# Substitutions in a minibinder against a MerR family regulator

The target is a MerR family DNA-binding transcriptional regulator from Actinomycetes.

Target sequence: MTGLLSIGEFATVTHLSVKTLRHYHEAGLLTPERVDPHSGYRYYSADQIPTAQVIRRFRDLDMPVPEVRRLLAADVGDRGALIADHLALLQRRLAATSEAVGTLQRLLEPAPRPLDVVYRHEPAAG

Starting minibinder sequence: PSVATVIATMPAMGLAEHVQDLREALASGDPKKIEHAKKPARIFIAAHFKFMKENNEEFKDDPAAKAFVRALDYVEGILNGLD

Predicted complex (target, then binder):
């Protein structure tokens, strides 16, 4: 009635699991708007949905919980540096992943026949 | 990209997920699944309209933020057409 969502409803809207939402609460990343004092049941407001999306996206990009917490608390100038540092880390990981995938692809591909290689490299040097 | 662009586009993947949920529900033909997909999508859209309005000064000149608002409008229109 007051616009509050159960943890299950909030999980559905945000595409987060209930387990993840409990973790966010325990980690201080996203505190339920209200916790029923008798049952302990967690309720979230719809206003928390955009914050949950930000948390989810940076967590999906492997930003550690303490860094996400700092990002959420930071002023605009500090946010830029935190985001830039994490993007640089992701770029390094992407490069490493791309190299690993390329190595695996070469191992799984059939060896080209000598004639096929010659056709691809006319005048093939290499 | 700017911090504003990154923050404005973060929820776009969430919106795409709701669109995918709706597409799957429609393909099933099950009215209960369709309603289950519509309601969370409406809540998501309303929350992000409110967020964008409350932070208008931060996003008003950001083309990616404008594109996201247009996407919210578009999906809401689709949802309204399903009633």
């Amino acid at each position: 009635m007051t616009g509050l969502l159960s943890i299950g409803e909030f999980a559905t809207v945000t595409h987060l699991s209930v387990k993840t939402l409990r973790h966010y609460h325990e980690a201080g990343l996203l505190t339920p708007e209200r916790v029923d004092p008798h049952s302990g049941y967690r309720y979230y407001s719809a206003d928390q949905i955009p914050t949950a999306q930000v948390i989810r996206r940076f967590r999906d990009l492997d930003m550690p919980v303490p860094e996400v917490r700092r990002l959420l608390a930071a002023d605009v100038g500090d946010r830029g540096a935190l985001i830039a540092d994490h993007l640089a880390l992701l770029q390094r990981r992407l490069a490493a992943t791309s190299e690993a995938v390329g190595t695996l692809q070469r191992l799984l591909e059939p060896a080209p026949r000598p004639l096929d290689v010659v056709y691809r490299h006319e005048p093939a040097a290499g | 990209p700017s911090v504003a662009t990154v923050i404005a586009t973060m929820p776009a993947m969430g919106l795409a997920e709701h669109v995918q949920d709706l597409r799957e529900a429609l393909a099933s033909g099950d009215p209960k699944k369709i309603e289950h997909a519509k309601k969370p999508a409406r809540i998501f859209i309303a929350a992000h309209f409110k967020f964008m309005k409350e932070n208008n000064e931060e996003f008003k000149d950001d083309p990616a933020a404008k594109a996201f608002v247009r996407a919210l409008d578009y999906v809401e229109g689709i949802l309204n057409g399903l009633d």

All structures and effects on binding described here are computed estimates, and none has been tested by experiment.

## Design 1: P40K

P40, in the binder's second helix, rests against target T12 and V13. What does the substitution P40K do?

It brings a predicted loss, so the starting sequence remains the working design. K40 only grazes target T12, V13 and H15, and binder V3 loses contact with target I83. A flexible, charged lysine probably fits this patch less well than a compact proline ring.

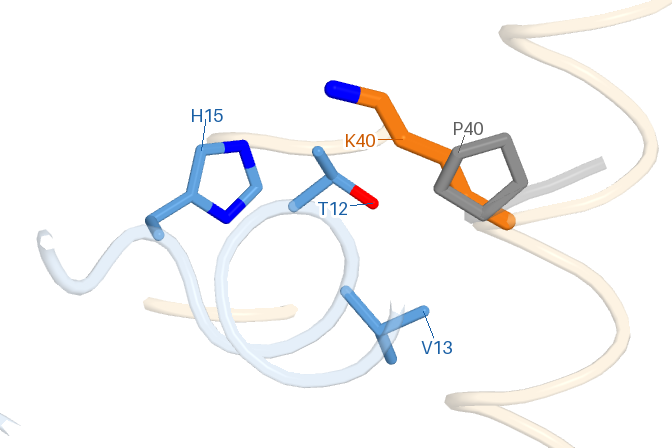
P40K near target T12, V13 and H15, with the old side chain gray, the new one orange and target residues blue. Dashes in these pictures mark polar contacts in a single prediction; only those that persist from model to model count as bonds in the text.

## Design 2: D21I and A47Y

Binder D21, in the first helix, hydrogen-bonds to target H15, while A47, in the second, sits against target I49. How do D21I and A47Y fare together?

They come out far behind in the prediction and are dropped. No reliable bound arrangement emerges. Isoleucine cannot keep the hydrogen bond and tyrosine may crowd the interface, but their effects cannot be separated.

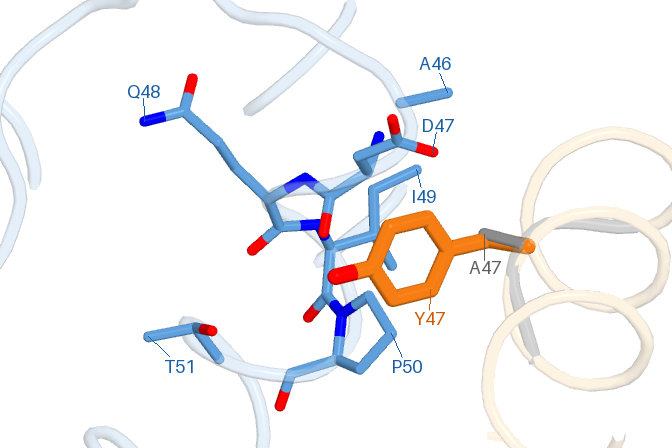
A47Y, laid onto the earlier design's pose, near target A46, D47, I49 and P50.

## Design 3: M13L

M13, in the binder's first helix, lies against target R57. Does M13L make a difference?

Predicted affinity is essentially unchanged, and the working design keeps methionine. Leucine also lies against R57, so one nonpolar side chain seems to stand in for the other.

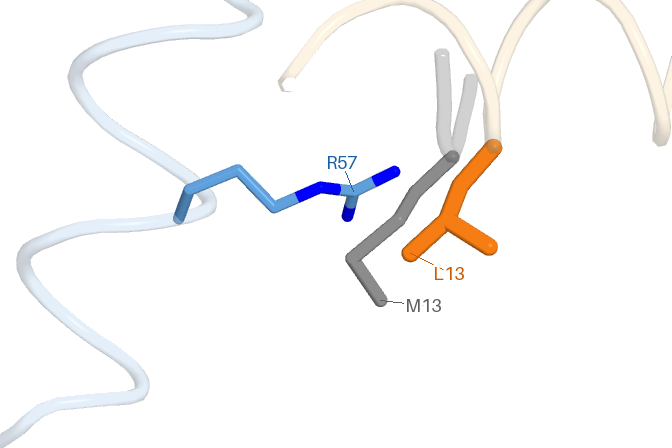
M13L beside target R57.

## Design 4: M10F and P63E

Binder M10, in the first helix, contacts target R57 and F58, while P63, in the third, has no lasting target contact. What follows from M10F with P63E?

Predicted affinity rises, and both substitutions enter the working design. F10 meets the same target residues, and E63 makes no lasting contact either. The aromatic ring may fill the site better, although a contribution from P63E cannot be excluded.

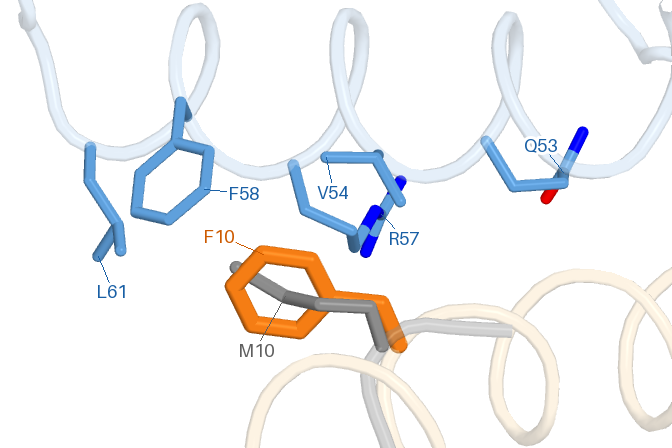
M10F among target Q53, V54, R57, F58 and L61.

## Design 5: M13L

With F10 and E63 in place, binder M13 still touches target R57. What does M13L do in this setting?

It is predicted to improve binding and is carried forward. L13 again touches R57, so its contacts do not explain the difference from design 3. Perhaps leucine fits better beside binder F10, which shares that arginine.

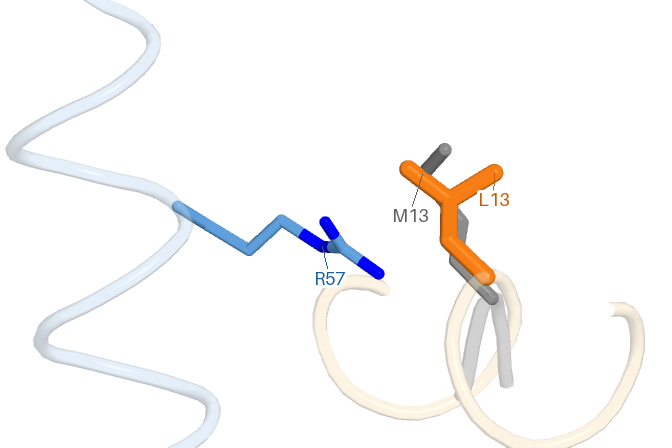
M13L next to target R57.

## Design 6: L13D and A47Y

Binder L13 leans on target R57, and binder A47 on target I49. What happens with L13D and A47Y?

The result is a large predicted loss, and neither is kept. D13 forms a salt bridge with R57, Y47 meets target A46 and D47 instead of I49, and binder F10 picks up target V54. Lost nonpolar packing at 13, excess bulk at 47, or both could be responsible.

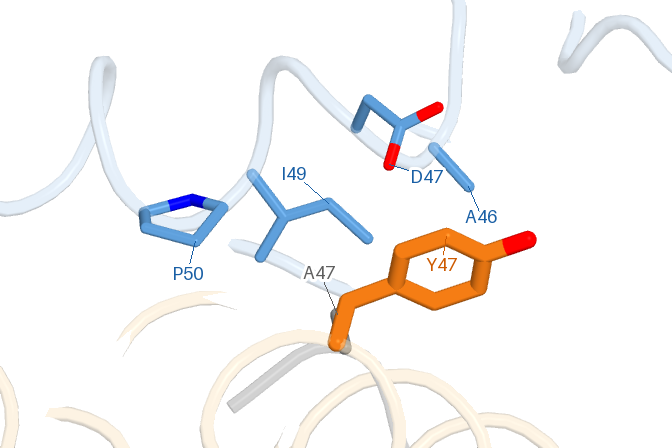
A47Y near target A46, D47, I49 and P50.

## Design 7: L13Q

Binder L13 offers target R57 a nonpolar surface. How does the polar substitution L13Q compare?

It comes out behind in the prediction, so leucine stays. Q13 hydrogen-bonds to R57, while binder F10 loses contact with target L61. Packing against the arginine appears more useful here than a polar bond that must compete with water.

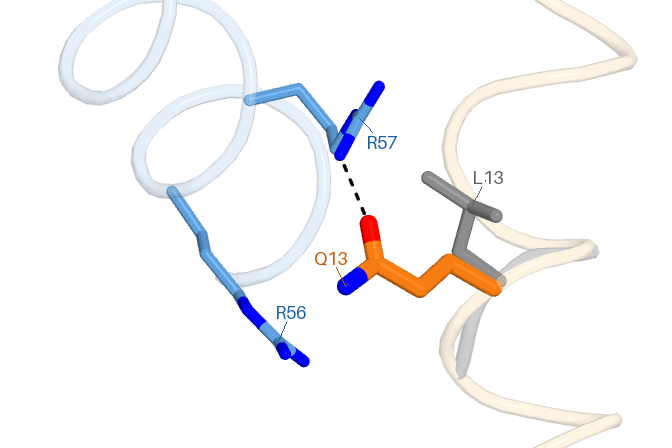
L13Q beside target R56 and R57.

## Design 8: P11F

P11, in the binder's first helix, only brushes target Q53. What is the effect of P11F?

A predicted gain follows, and F11 joins the working design. Its ring lies against target P50, Q53 and V54, while binder V3 trades target G80 for R79. The added buried surface is a likely reason, and removing proline may also steady the helix.

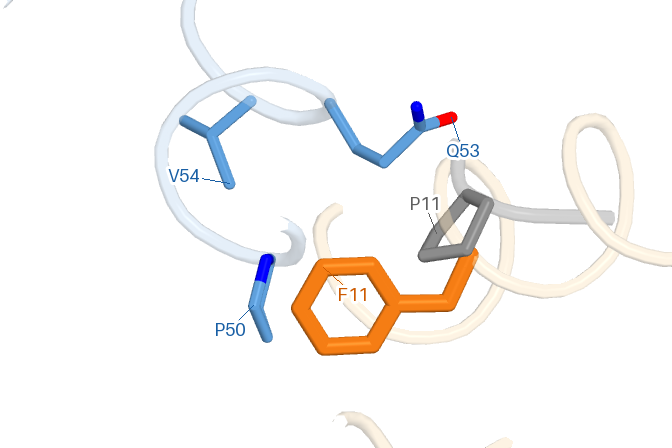
P11F with target P50, Q53 and V54.

## Design 9: V3A

V3, early in the binder's first helix, touches target R79 and I83. Does shortening it with V3A matter?

The substitution is predicted to be tolerated, with no clear benefit, so valine stays. A3 only skims target G80 and I83, but binder V6 now settles against I83, which may compensate.

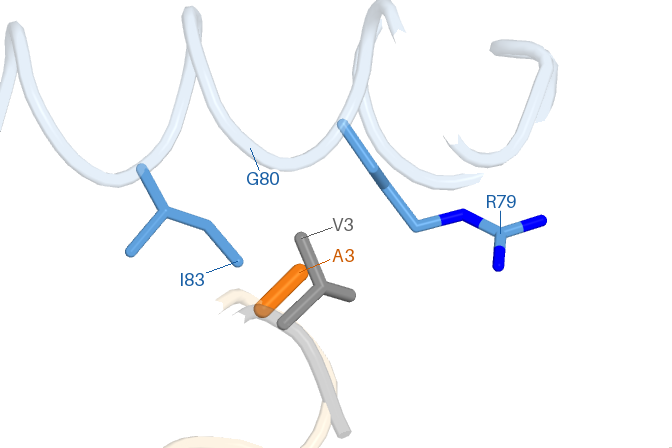
V3A near target R79, G80 and I83.

## Design 10: A47R

Binder A47 presents its methyl group to target I49. How does A47R fare?

Predicted affinity falls sharply, and alanine is retained. R47 contacts target A46 and I49 and forms a salt bridge with target D47. These contacts do not account for the loss, but fitting so long a side chain here may strain the rest of the interface.

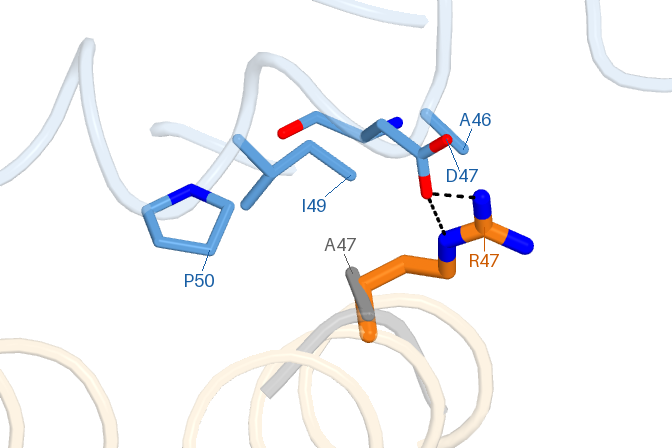
A47R among target A46, D47, I49 and P50.

## Design 11: I43S and A47W

In the binder's second helix, I43 contacts target L5 and V13, and A47 contacts target I49. What comes of I43S with A47W?

The pair is predicted to be severely damaging and is discarded. The binder cannot be placed on the target with confidence. Serine plausibly gives up hydrophobic packing while tryptophan crowds its site, though neither is tested alone.

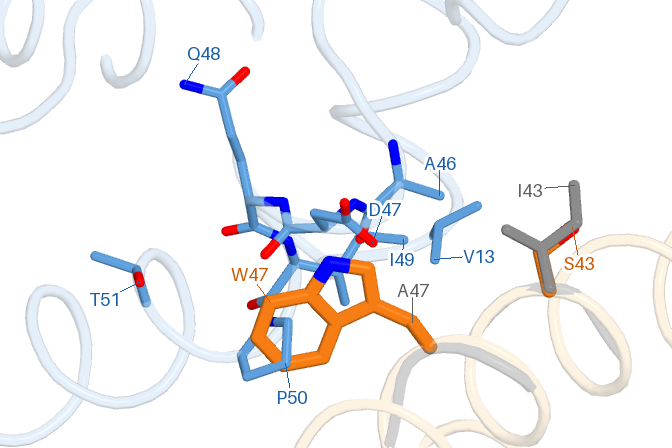
I43S and A47W, laid onto the earlier design's pose, near target V13, A46, D47, I49 and P50.

## Design 12: F59Y

F59, in the binder's second helix, makes no persistent contact with the target. Does adding a hydroxyl through F59Y change anything?

The prediction stays about level, and phenylalanine remains. Binder I7 gains contact with target V54, but Y59 still has no regular partner on the target, which probably explains the indifference.

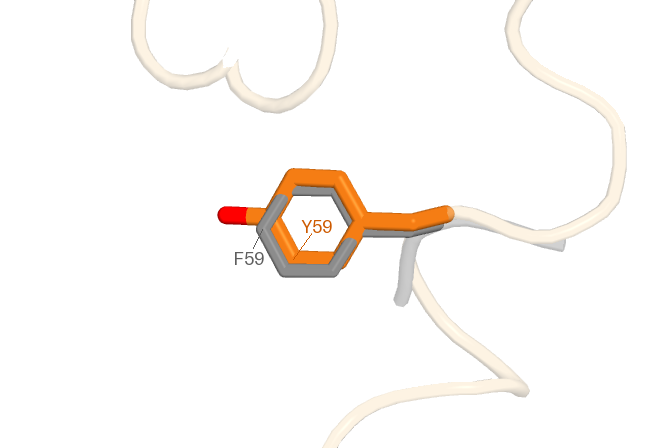
F59Y, with no target residue close enough to be drawn.

## Design 13: I7V and E17L

In the binder's first helix, I7 grazes target V54, while E17 touches target H15 and forms salt bridges with target R56 and R57. What do I7V and E17L do together?

Predicted affinity hardly moves, and neither is adopted. V7 still grazes V54, and L17 keeps the H15 contact without the salt bridges. Those bridges may contribute little, unless the substitutions offset each other.

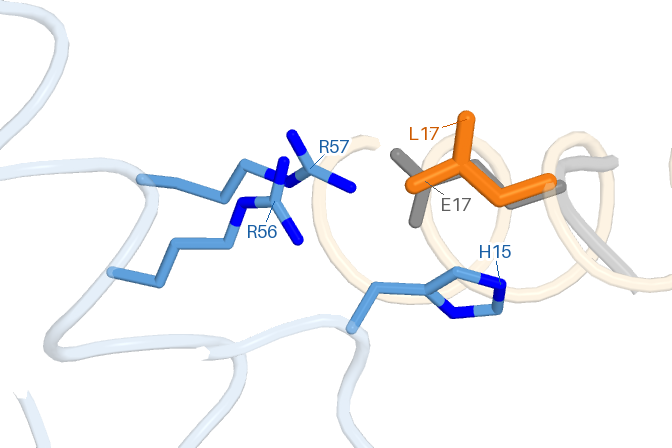
E17L near target H15, R56 and R57.

## Design 14: H18S and A47I

Binder H18, in the first helix, hydrogen-bonds to the backbone of target V13 and nestles against V13 and H15. Binder A47 meets target I49. Where do H18S and A47I leave the design?

Together they are predicted to impair binding, so the working design stands. S18 barely reaches H15, I47 contacts target A46, D47, I49 and P50, and binder K50 stops packing against D47. Either the missing histidine contacts or crowding by isoleucine could explain the loss.

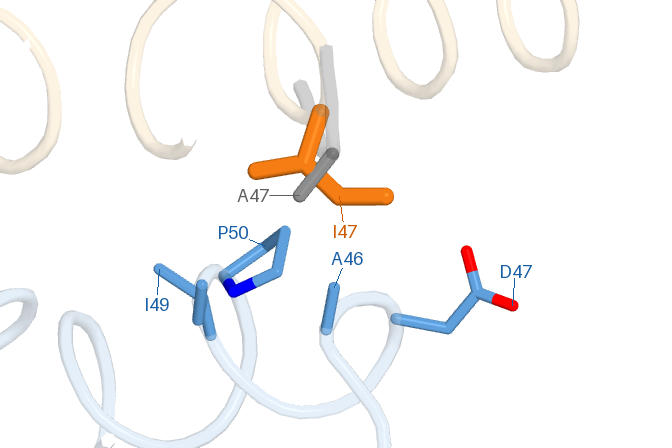
A47I beside target A46, D47, I49 and P50.

## Design 15: E17S

Binder E17 pairs its charge with target R56 and R57 and touches target H15. What does E17S do alone?

It is predicted to be roughly neutral and is not carried forward. S17 retains only the H15 contact, suggesting that the salt bridges bring little net benefit, as is common for charges exposed to water.

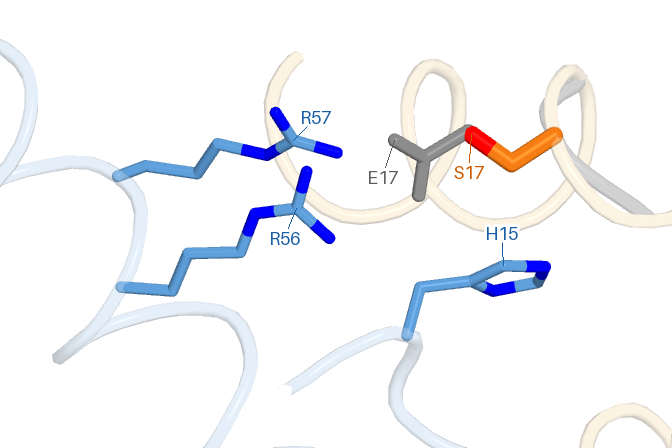
E17S with target H15, R56 and R57.

## Design 16: E17L

Binder E17 still engages target H15, R56 and R57. How does E17L fare without I7V?

It comes out about even in the prediction, and glutamate stays. L17 touches H15 alone. Since charged, small polar and nonpolar residues perform alike, this position appears permissive.

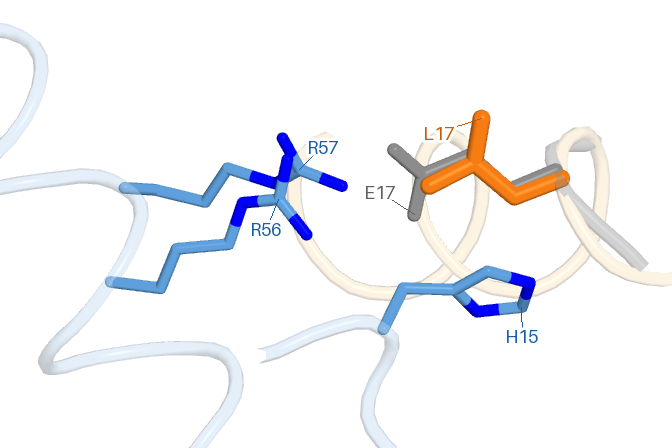
E17L beside target H15, R56 and R57.

## Design 17: V6I

V6, in the binder's first helix, makes glancing contact with target F58 and I83. What does the extra carbon of V6I do?

There is no clear predicted gain or loss, so valine remains. I6 only skims target F58, I83 and L87, probably burying too little extra surface to matter.

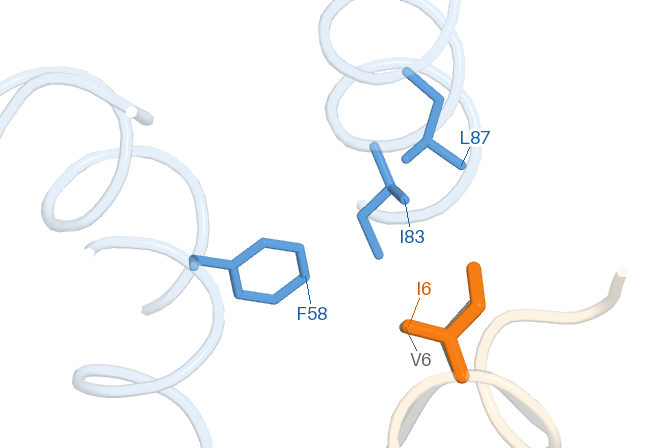
V6I near target F58, I83 and L87.

## The final design

Design 8 is the best overall, carrying M10F, P11F, M13L and P63E. It comes out far ahead of the start in the prediction, with a confidently modeled interface.

Final sequence: PSVATVIATFFALGLAEHVQDLREALASGDPKKIEHAKKPARIFIAAHFKFMKENNEEFKDDEAAKAFVRALDYVEGILNGLD

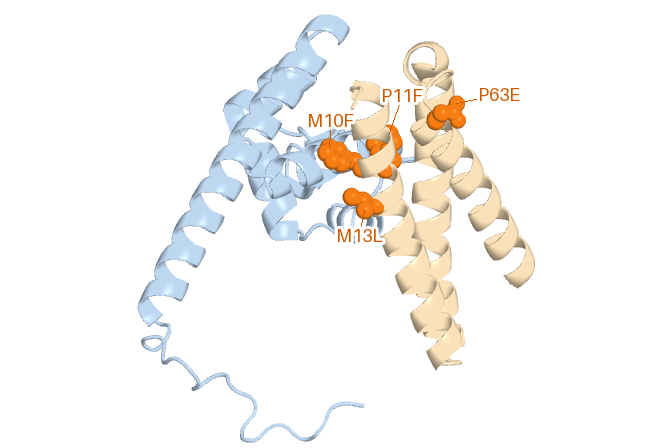
The final complex, with the target pale blue, the binder pale orange and side chains that differ from the start as orange spheres.

## What this target wants from a binder

The predictions favor nonpolar packing from the binder's first helix: an aromatic F11 against target P50, Q53 and V54, and L13 against target R57. Binder F10, against target R57, F58 and L61, fits this pattern, although it arrives together with P63E.

They also favor keeping the binder residues around target V13 and H15: compact P40, hydrophobic I43, and hydrogen-bonding H18 and D21. Of these, only P40 is tested alone. Binder F44, H48, K50 and F51 also line the modeled interface but are never varied, while positions 3, 6, 7, 17 and 59 tolerate the substitutions tried.

At binder position 47, facing target I49, the predictions favor a small alanine. Every design with a larger residue there falls behind, although only arginine is isolated. They argue against bulk at 47, and against trading the nonpolar contact at 13 for a polar one, even when the model shows a new hydrogen bond or salt bridge.